The target is a short-chain dehydrogenase from Clostridia, or possibly one domain of it.

Target sequence: MSKFEFGIIENFENDKWYSKYEPEKYNCVSVNDDTIDKIMEGYHDELAKIKTYFQTKSQEGRGIDYAGVTLIPPESLEGFLAVIKKANERLKDKELEDLVKKINEAKACGKHIICYGL

The binder is an 86-residue minibinder that starts as: GEEERQLRAFEKALKSDEKKARGKEVYERAAKIFGPHDPKLKELLEKAIEAIDRKDPEEILKWAFAIGEHNKGFEMRNAEYAFIRD

Co-folded model of the target and the binder:
């Protein structure tokens, strides 16, 4: 089964392409595909309001790439956190609890989250 | 550059039945999730899935990039990644 993975980039590099699959480098937590599908389906509009970058800072966008790599900048973490918390009020998923902790960690330190899609 | 490296990784991945099956599953899930509010995306995903079933690497490549172009700046932006990640 596939999964999304969410980690923290400790030392963000503005010109780097974050295109390699290396979740161990970023101490990722995982969210299984069924839970992610429910979030993407149920909160599509909310996610689409969140500014993100796809693989590198020159590829600005909105929301989360379902297949590829998304960079969630510090200024977008509060909005992302709100969506995840709202989803987990219904889903009550342990993996989403761990994601909330990871988001809060990144937010407190002013760092980017890297997200690997399916 | 980096785009050339990703293209070569994608072309290599299309030689693998395992990676094509994984990419097909990702595309099938995406069509179910995003299709109700983006019929064009669903159409492109279905064409890519058909190309995977025909084992036609040029068509898979064509439709995967068409998906990404349609979704520039949004979900499925890098649709080929479904094939090339570990």
């Amino acid at each position: 089964m596939s999964k999304f993975e969410f980690g923290i980039i400790e030392n963000f590099e503005n010109d780097k392409w974050y295109s390699k699959y290396e979740p161990e480098k970023y101490n990722c937590v995982s969210v299984n595909d069924d839970t992610i599908d429910k979030i993407m389906e149920g909160y599509h509009d909310e996610l689409a309001k969140i500014k993100t970058y796809f693989q590198t800072k020159s590829q600005e966008g909105r929301g989360i790439d379902y297949a590829g790599v998304t960079l969630i900048p510090p200024e977008s973490l509060e909005g992302f956190l709100a969506v995840i918390k709202k989803a987990n009020e219904r889903l009550k998923d342990k993996e989403l609890e761990d994601l909330v902790k990871k988001i809060n960690e990144a937010k407190a330190c002013g760092k980017h989250i890297i997200c690997y899609g399916l | 550059g980096e785009e050339e490296r990703q293209l070569r990784a994608f072309e290599k991945a299309l030689k693998s039945d395992e990676k094509k099956a994984r990419g097909k599953e990702v595309y099938e899930r995406a069509a179910k999730i995003f299709g109700p509010h983006d019929p064009k995306l669903k159409e492109l995903l279905e064409k890519a899935i058909e190309a995977i079933d025909r084992k036609d690497p040029e068509e898979i490549l064509k439709w995967a990039f068409a998906i990404g172009e349609h979704n520039k700046g949004f979900e499925m932006r890098n649709a080929e990644y479904a094939f090339i990640r570990d």

The site combines a helical stretch of the target, bearing Asp33, Asp37, Met40 and His44, with loops carrying Trp17 to Tyr21, Asp65 to Gly68, and Leu118. The binder meets it with its first two helices and loop residues, mostly near its C-terminus. All structures here are predictions, and every effect on binding is computed from them rather than measured. Each step mutates the parent sequence, meaning the best design so far.

What do E75N and M76F do together in the binder's C-terminal loop? The pair scores level with the parent sequence, which stays. Binder Glu75 hydrogen-bonds to the target's His44, whereas Asn75 pairs its backbone with the target's Tyr66. Phe76 lies against the target's Tyr66 and Ala67, as methionine does. Two hydrogen bonds appear elsewhere, with no net benefit.

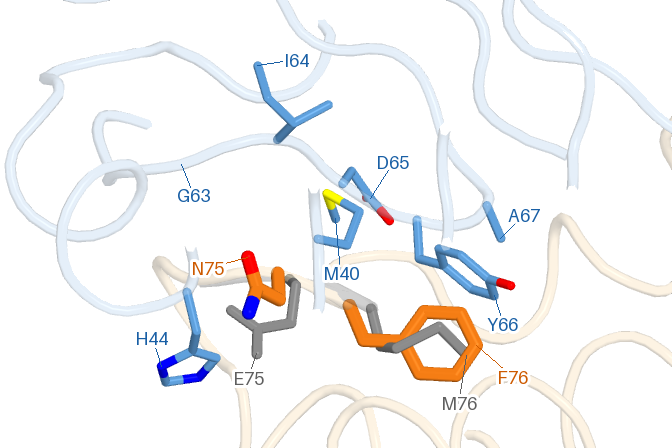
E75N and M76F near target His44, Tyr66 and Ala67, with old side chains gray, new ones orange and target residues blue. Only one of the repeated predictions is pictured each time, with dashes for its possible hydrogen bonds; only those that persist from model to model count as bonds in the text.

How does Y81W, a larger aromatic ring in the same loop, fare? It scores above the parent sequence and is carried forward. Binder Tyr81 rests on the target's Ser19, Ala67, Gly68 and Val69 and hydrogen-bonds to the Ser19 backbone. Tryptophan gives up Ser19 but reaches the target's Tyr21 and Tyr116 and bonds to the Gly117 backbone. Its broader ring probably fills this aromatic-lined hollow better, although binder Arg85 stops leaning on the target's Leu118.

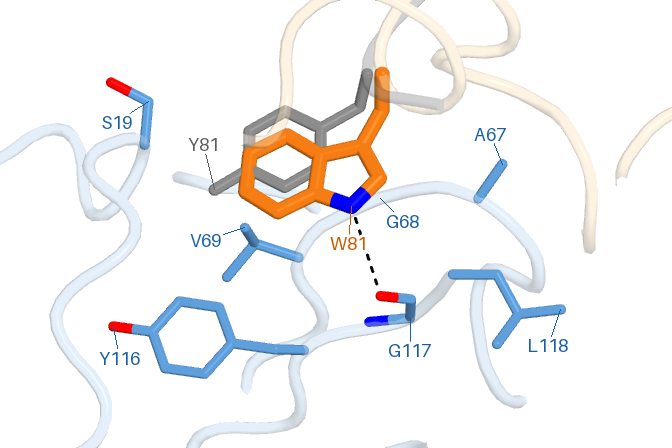
Y81W among target Ser19, Val69, Tyr116 and Gly117.

What happens when F74G removes a loop side chain altogether? The score holds steady, and the mutation is left behind. Binder Phe74 sits against the target's His44, Ala48 and Arg62, while glycine only grazes Phe54 and Arg62. The ring evidently adds little, despite its contacts.

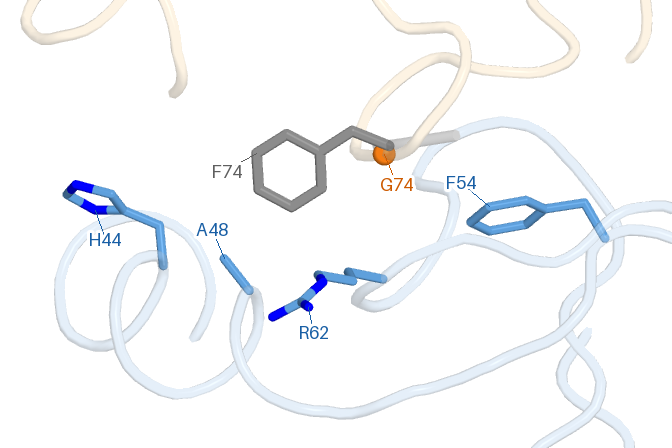
F74G beside target His44, Ala48, Phe54 and Arg62.

Next door, what does G73Q change? It scores about even with the parent sequence and is not kept. Binder Gln73 preserves glycine's backbone pairing with the target's Arg62 and adds another hydrogen bond to it. However, binder Phe74 leaves the target's His44 and Ala48, so the changes may offset each other.

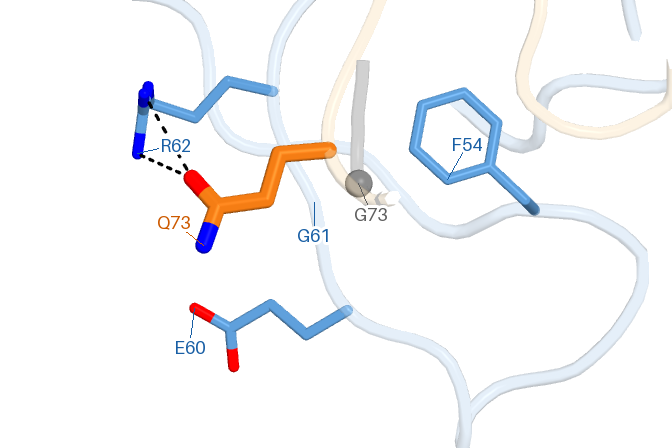
G73Q near target Phe54 and Arg62.

How does the loop respond to R77N? The result is a tie, so arginine stays. Both binder side chains lie against the target's Phe54. Arginine's hydrogen bond to the target's Gln59 gives way to one from the binder backbone to Asp65, suggesting that this position can do without a positive charge.

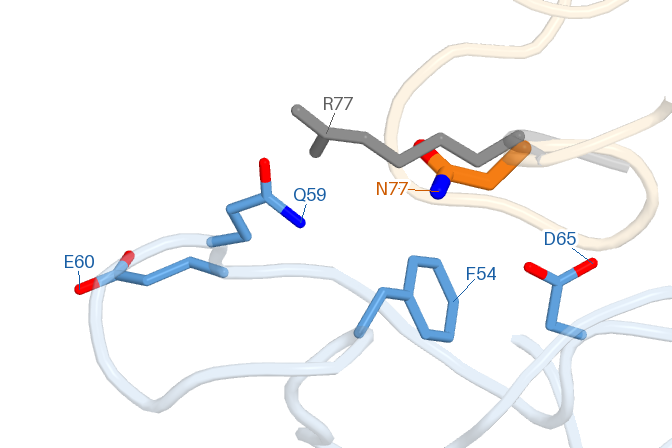
R77N with target Phe54, Gln59 and Asp65.

In the first helix, what follows from E2L? This step scores below the parent sequence and is dropped. Binder Glu2 nestles against the target's Trp17 and Ser19 and hydrogen-bonds to the serine. Leucine cannot make that bond and finds no lasting contact, so the helix probably loses a polar tether.

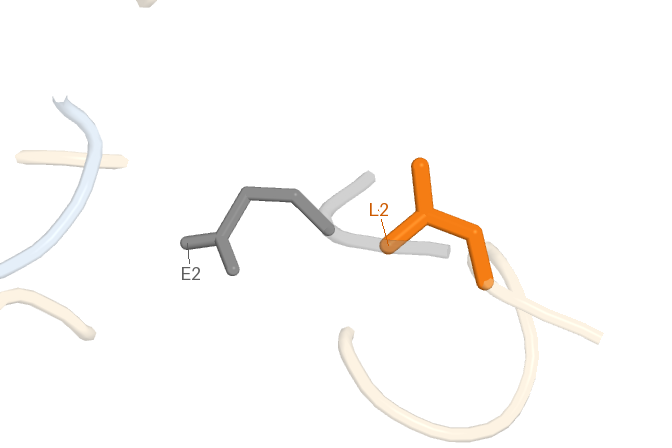
E2L, with the old binder laid onto the new pose and no target residue close enough to draw.

What comes of combining E3I, V26I, R29V and R77S? The variant falls far below the parent sequence and is discarded, with no reliable placement on the target. In the parent, binder Arg29 forms salt bridges with the target's Asp33, Asp34 and Asp37, which valine cannot do. Binder Val26 fits against the target's Tyr66 and Leu118, Arg77 lies on its Phe54, and Glu3 only skims the surface. Losing the salt bridges is a plausible cause, but the four mutations cannot be separated.

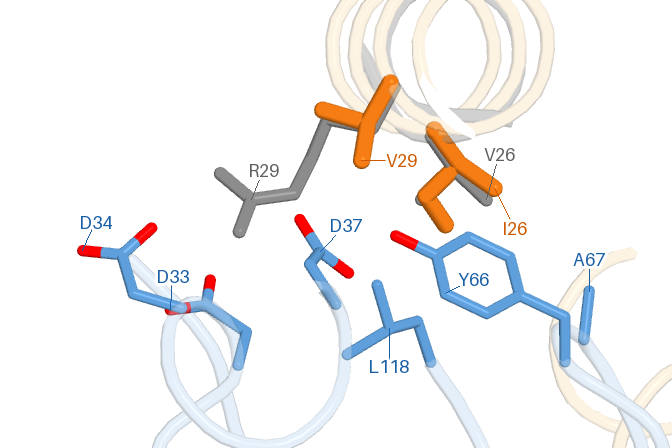
R29V and V26I laid onto the earlier pose, near target Asp33, Asp34, Asp37 and Tyr66.

And R22N, alone in the second helix? It scores far below the parent sequence and is rejected. Binder Arg22 hydrogen-bonds to the backbone of Leu118, the target's last residue, and with asparagine the complex can no longer be modelled with confidence. A long, positive side chain suits a negatively charged chain end, and asparagine probably lacks both the reach and the charge.

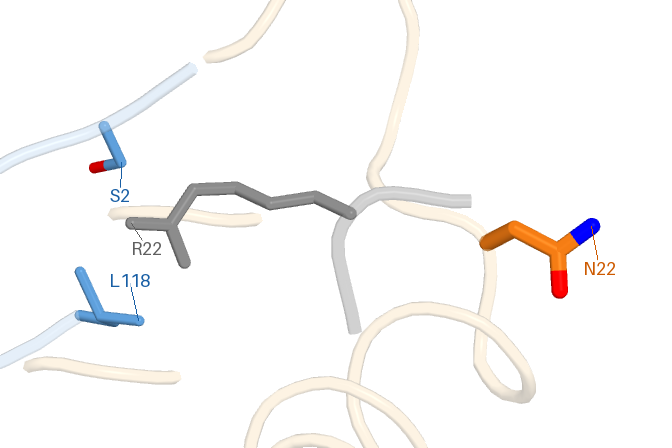
R22N laid onto the earlier pose, near target Ser2 and Leu118.

Does shortening an acid with E3D matter? The score is essentially unchanged, and Glu3 remains. This first-helix binder residue only brushes the target's Trp17 and Gln59, and aspartate still brushes Trp17, so little seems to be at stake.

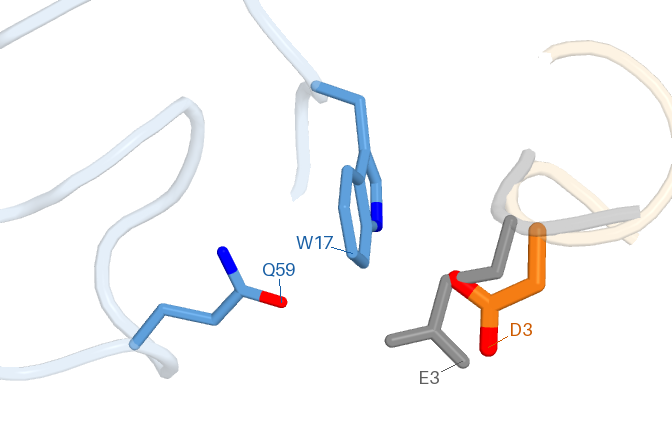
E3D beside target Trp17 and Gln59.

What about F34H with R77T? Together they land far below the parent sequence and are dropped, leaving no dependable model of the complex. In the second helix, binder Phe34 fits among the target's Met40, His44 and Tyr66, a largely nonpolar patch that may suit the more polar histidine poorly. Threonine is also branched and much shorter than the binder's Arg77, which lies on the target's Phe54. Either mutation, or both, could be responsible.

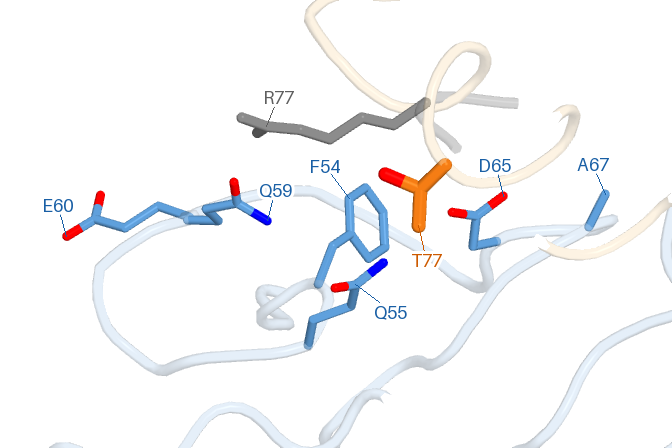
R77T laid onto the earlier pose, near target Phe54, Gln59 and Asp65.

What does reversing a charge with R5E do? It scores on a par with the parent sequence, which is retained. By now binder Arg5, in the first helix, makes only glancing contact with the target's Ser19, and glutamate makes none that persists. Charge seems unimportant at this edge.

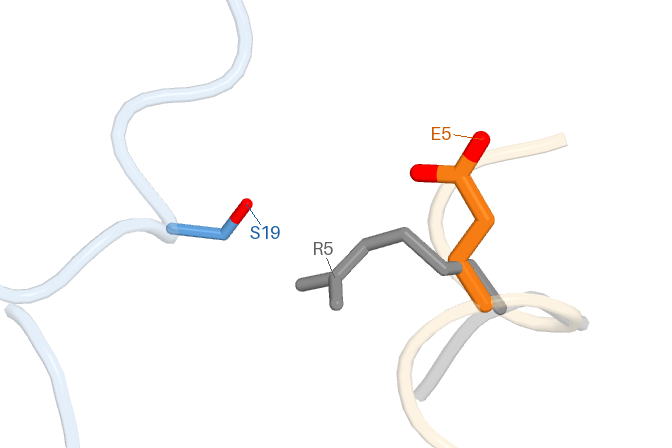
R5E near target Ser19.

How does the opposite reversal, E2R, turn out? Its score is below that of the parent sequence, so Glu2 stays. Binder Arg2 still touches the target's Trp17 but loses Ser19, and the distant C-terminal loop rearranges its hydrogen bonds. Leucine and arginine both give up the serine bond, which supports the idea that it helps seat the binder.

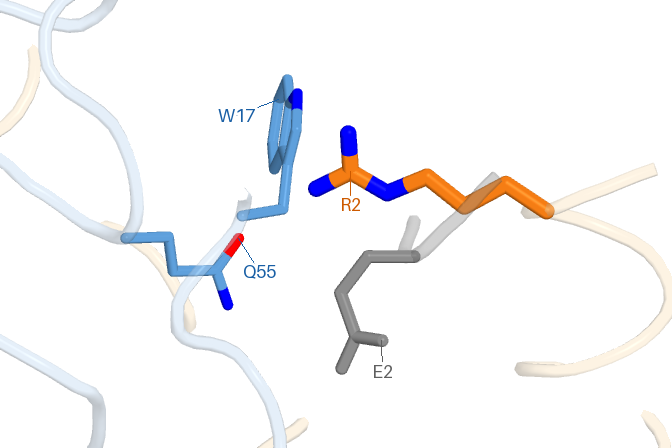
E2R near target Trp17 and Gln55, with the old binder laid onto the new pose.

What if E75M makes a loop position nonpolar? The two designs score alike, and methionine is not adopted. Binder Met75 loses glutamate's hydrogen bond to the target's His44, but its backbone still pairs with Tyr66 and now with Ala67 too. The main chain appears to matter more here than the side chain.

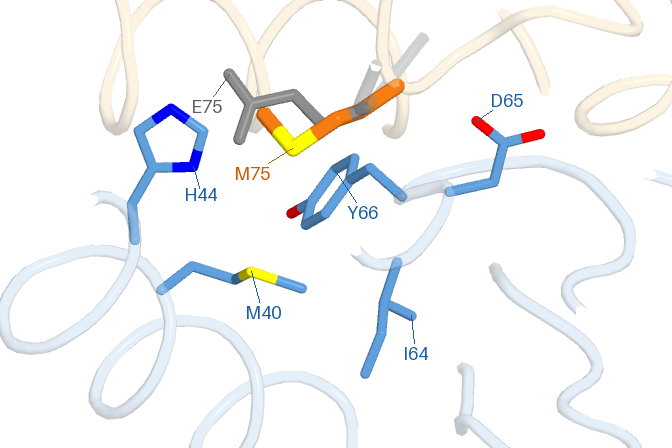
E75M near target His44, Asp65 and Tyr66.

Where do R29K and H37F take the design? They score above the parent sequence, and both are carried forward. Binder Lys29 keeps the salt bridges to the target's Asp33 and Asp37 and the contact with Tyr66, losing only Asp34. Binder Phe37, in the loop after the second helix, lies against the target's His44 as histidine did. A less polar ring may sit better there, but this step alone cannot apportion the credit.

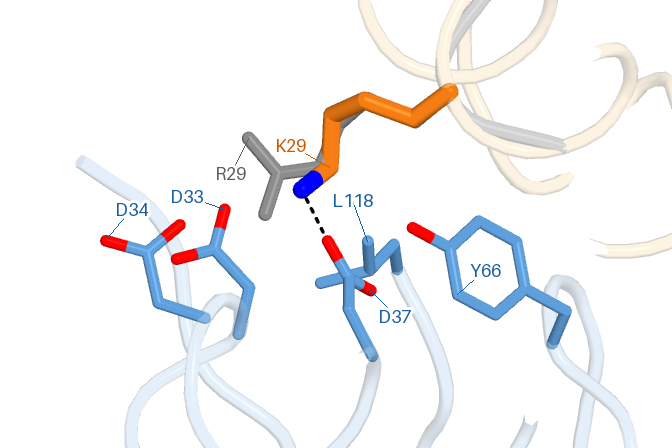
R29K facing target Asp33, Asp34, Asp37 and Tyr66.

What results from V26M, G73Q, E75M and M76F at once? The combination scores far below the parent sequence and is abandoned. Binder Met26 adds the target's Ala67 to valine's contacts, and Met75 trades the His44 bond for contact with Met40, while Gln73 and Phe76 keep the old partners. Meanwhile binder Lys29 eases off the target's Asp33, Ile33 off its Met40, and Glu2 off its Ser19. The three loop mutations were tolerated in earlier settings, so Met26 may be pushing the second helix away, though their combined bulk could also be responsible.

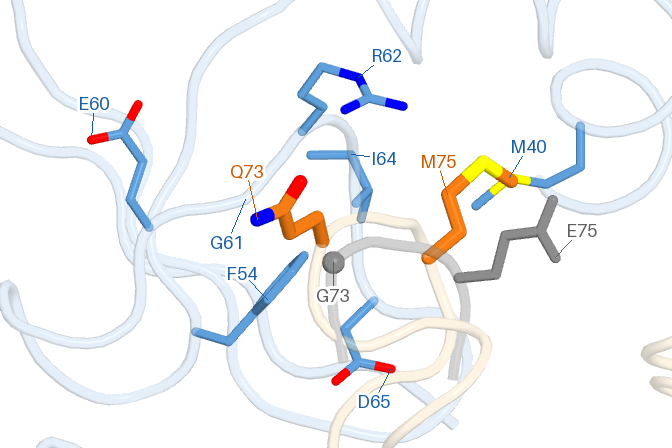
E75M and G73Q near target Met40, Arg62 and Asp65.

What happens when K29Q and I33K move a positive charge one turn along the second helix? The score sinks far below the parent sequence, no trustworthy binding arrangement emerges, and neither is kept. Glutamine cannot replace binder Lys29's salt bridges to the target's Asp33 and Asp37. Lysine at binder position 33 would be near acids, but it displaces an isoleucine fitted against the target's Asp37, Met40, Glu41 and Tyr66. Both losses could contribute.

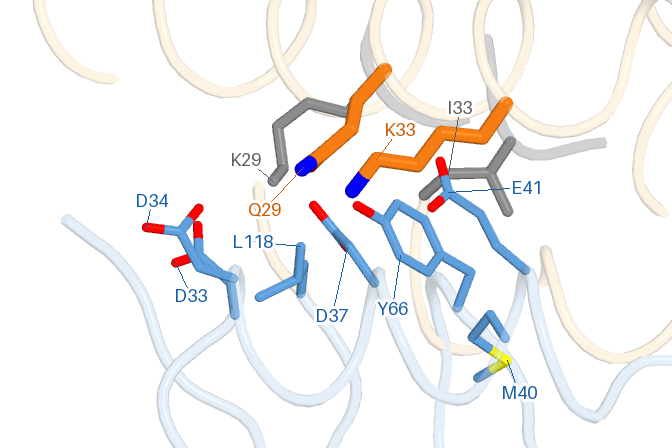
I33K and K29Q laid onto the earlier pose, near target Asp33, Asp37, Met40 and Tyr66.

What does the reversion K29R show? It scores much the same as the parent sequence, so lysine stays. Binder Arg29 regains the salt bridge to the target's Asp34 without benefit. Either positive residue serves, which points to H37F as the source of the earlier gain.

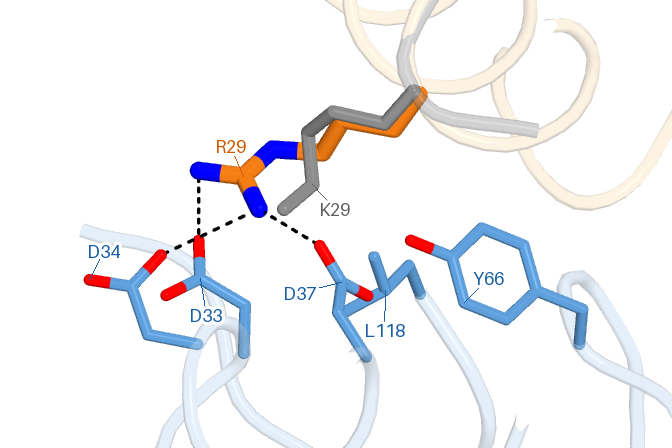
K29R facing target Asp33, Asp34 and Asp37.

How do E75S, R77K, E80F and A82T fare in the C-terminal loop? This set scores above the parent sequence and is carried forward. Binder Ala82 only skirts the target's Ala67 and Leu118, whereas Thr82 settles against Ala67, pairs backbones with it and hydrogen-bonds to the Leu118 backbone. Binder Lys77 keeps arginine's contacts with the target's Phe54 and Asp65, Ser75 gives up glutamate's hydrogen bonds, and position 80 has no stable partner before or after. Binder Trp81 and Arg85 gain bonds to the target's backbone, while a few contacts elsewhere loosen. Threonine is the likeliest contributor, though it is never tested alone.

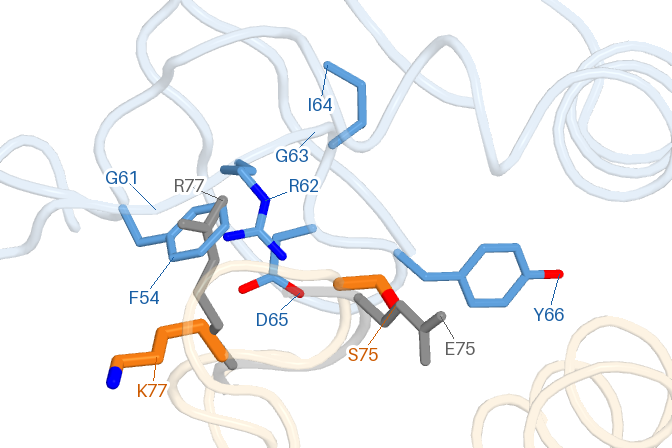
R77K and E75S near target Phe54, Arg62, Asp65 and Tyr66.

The best design therefore carries R29K, H37F, E75S, R77K, E80F, Y81W and A82T. It scores far above the starting design, and its interface is predicted with confidence.

Final sequence: GEEERQLRAFEKALKSDEKKARGKEVYEKAAKIFGPFDPKLKELLEKAIEAIDRKDPEEILKWAFAIGEHNKGFSMKNAFWTFIRD

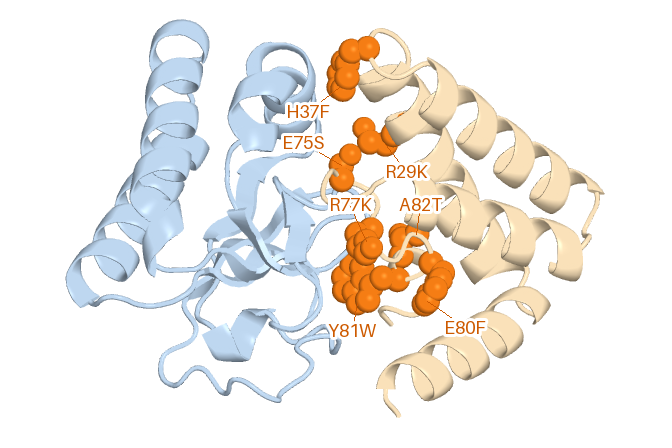
The final complex, with the target pale blue, the binder pale orange and side chains that differ from the start as orange spheres.

For this target, the predictions favor a binder whose second helix offers arginine at 22 to the target's C-terminus, lysine or arginine at 29 to its aspartates, and nonpolar side chains around its Tyr66 and Met40, here Val26, Ala30, Ile33 and Phe34. They also favor binder Phe37 against the target's His44, and Glu2 within reach of its Ser19. In the binder's C-terminal loop, they prefer tryptophan at 81 between the target's Tyr21 and Tyr116, and probably threonine at 82, beside an Arg85 that bonds to the target's last two residues. Binder positions 3, 5, 73, 74 and 75 tolerate the single changes tried.

The predictions argue against replacing binder Glu2 with leucine or arginine, or Arg22 with asparagine. Less certainly, since the evidence comes from combined mutations, they discourage removing the charge at 29, putting polar residues at 33 or 34, and adding bulk at 26 and in the loop together.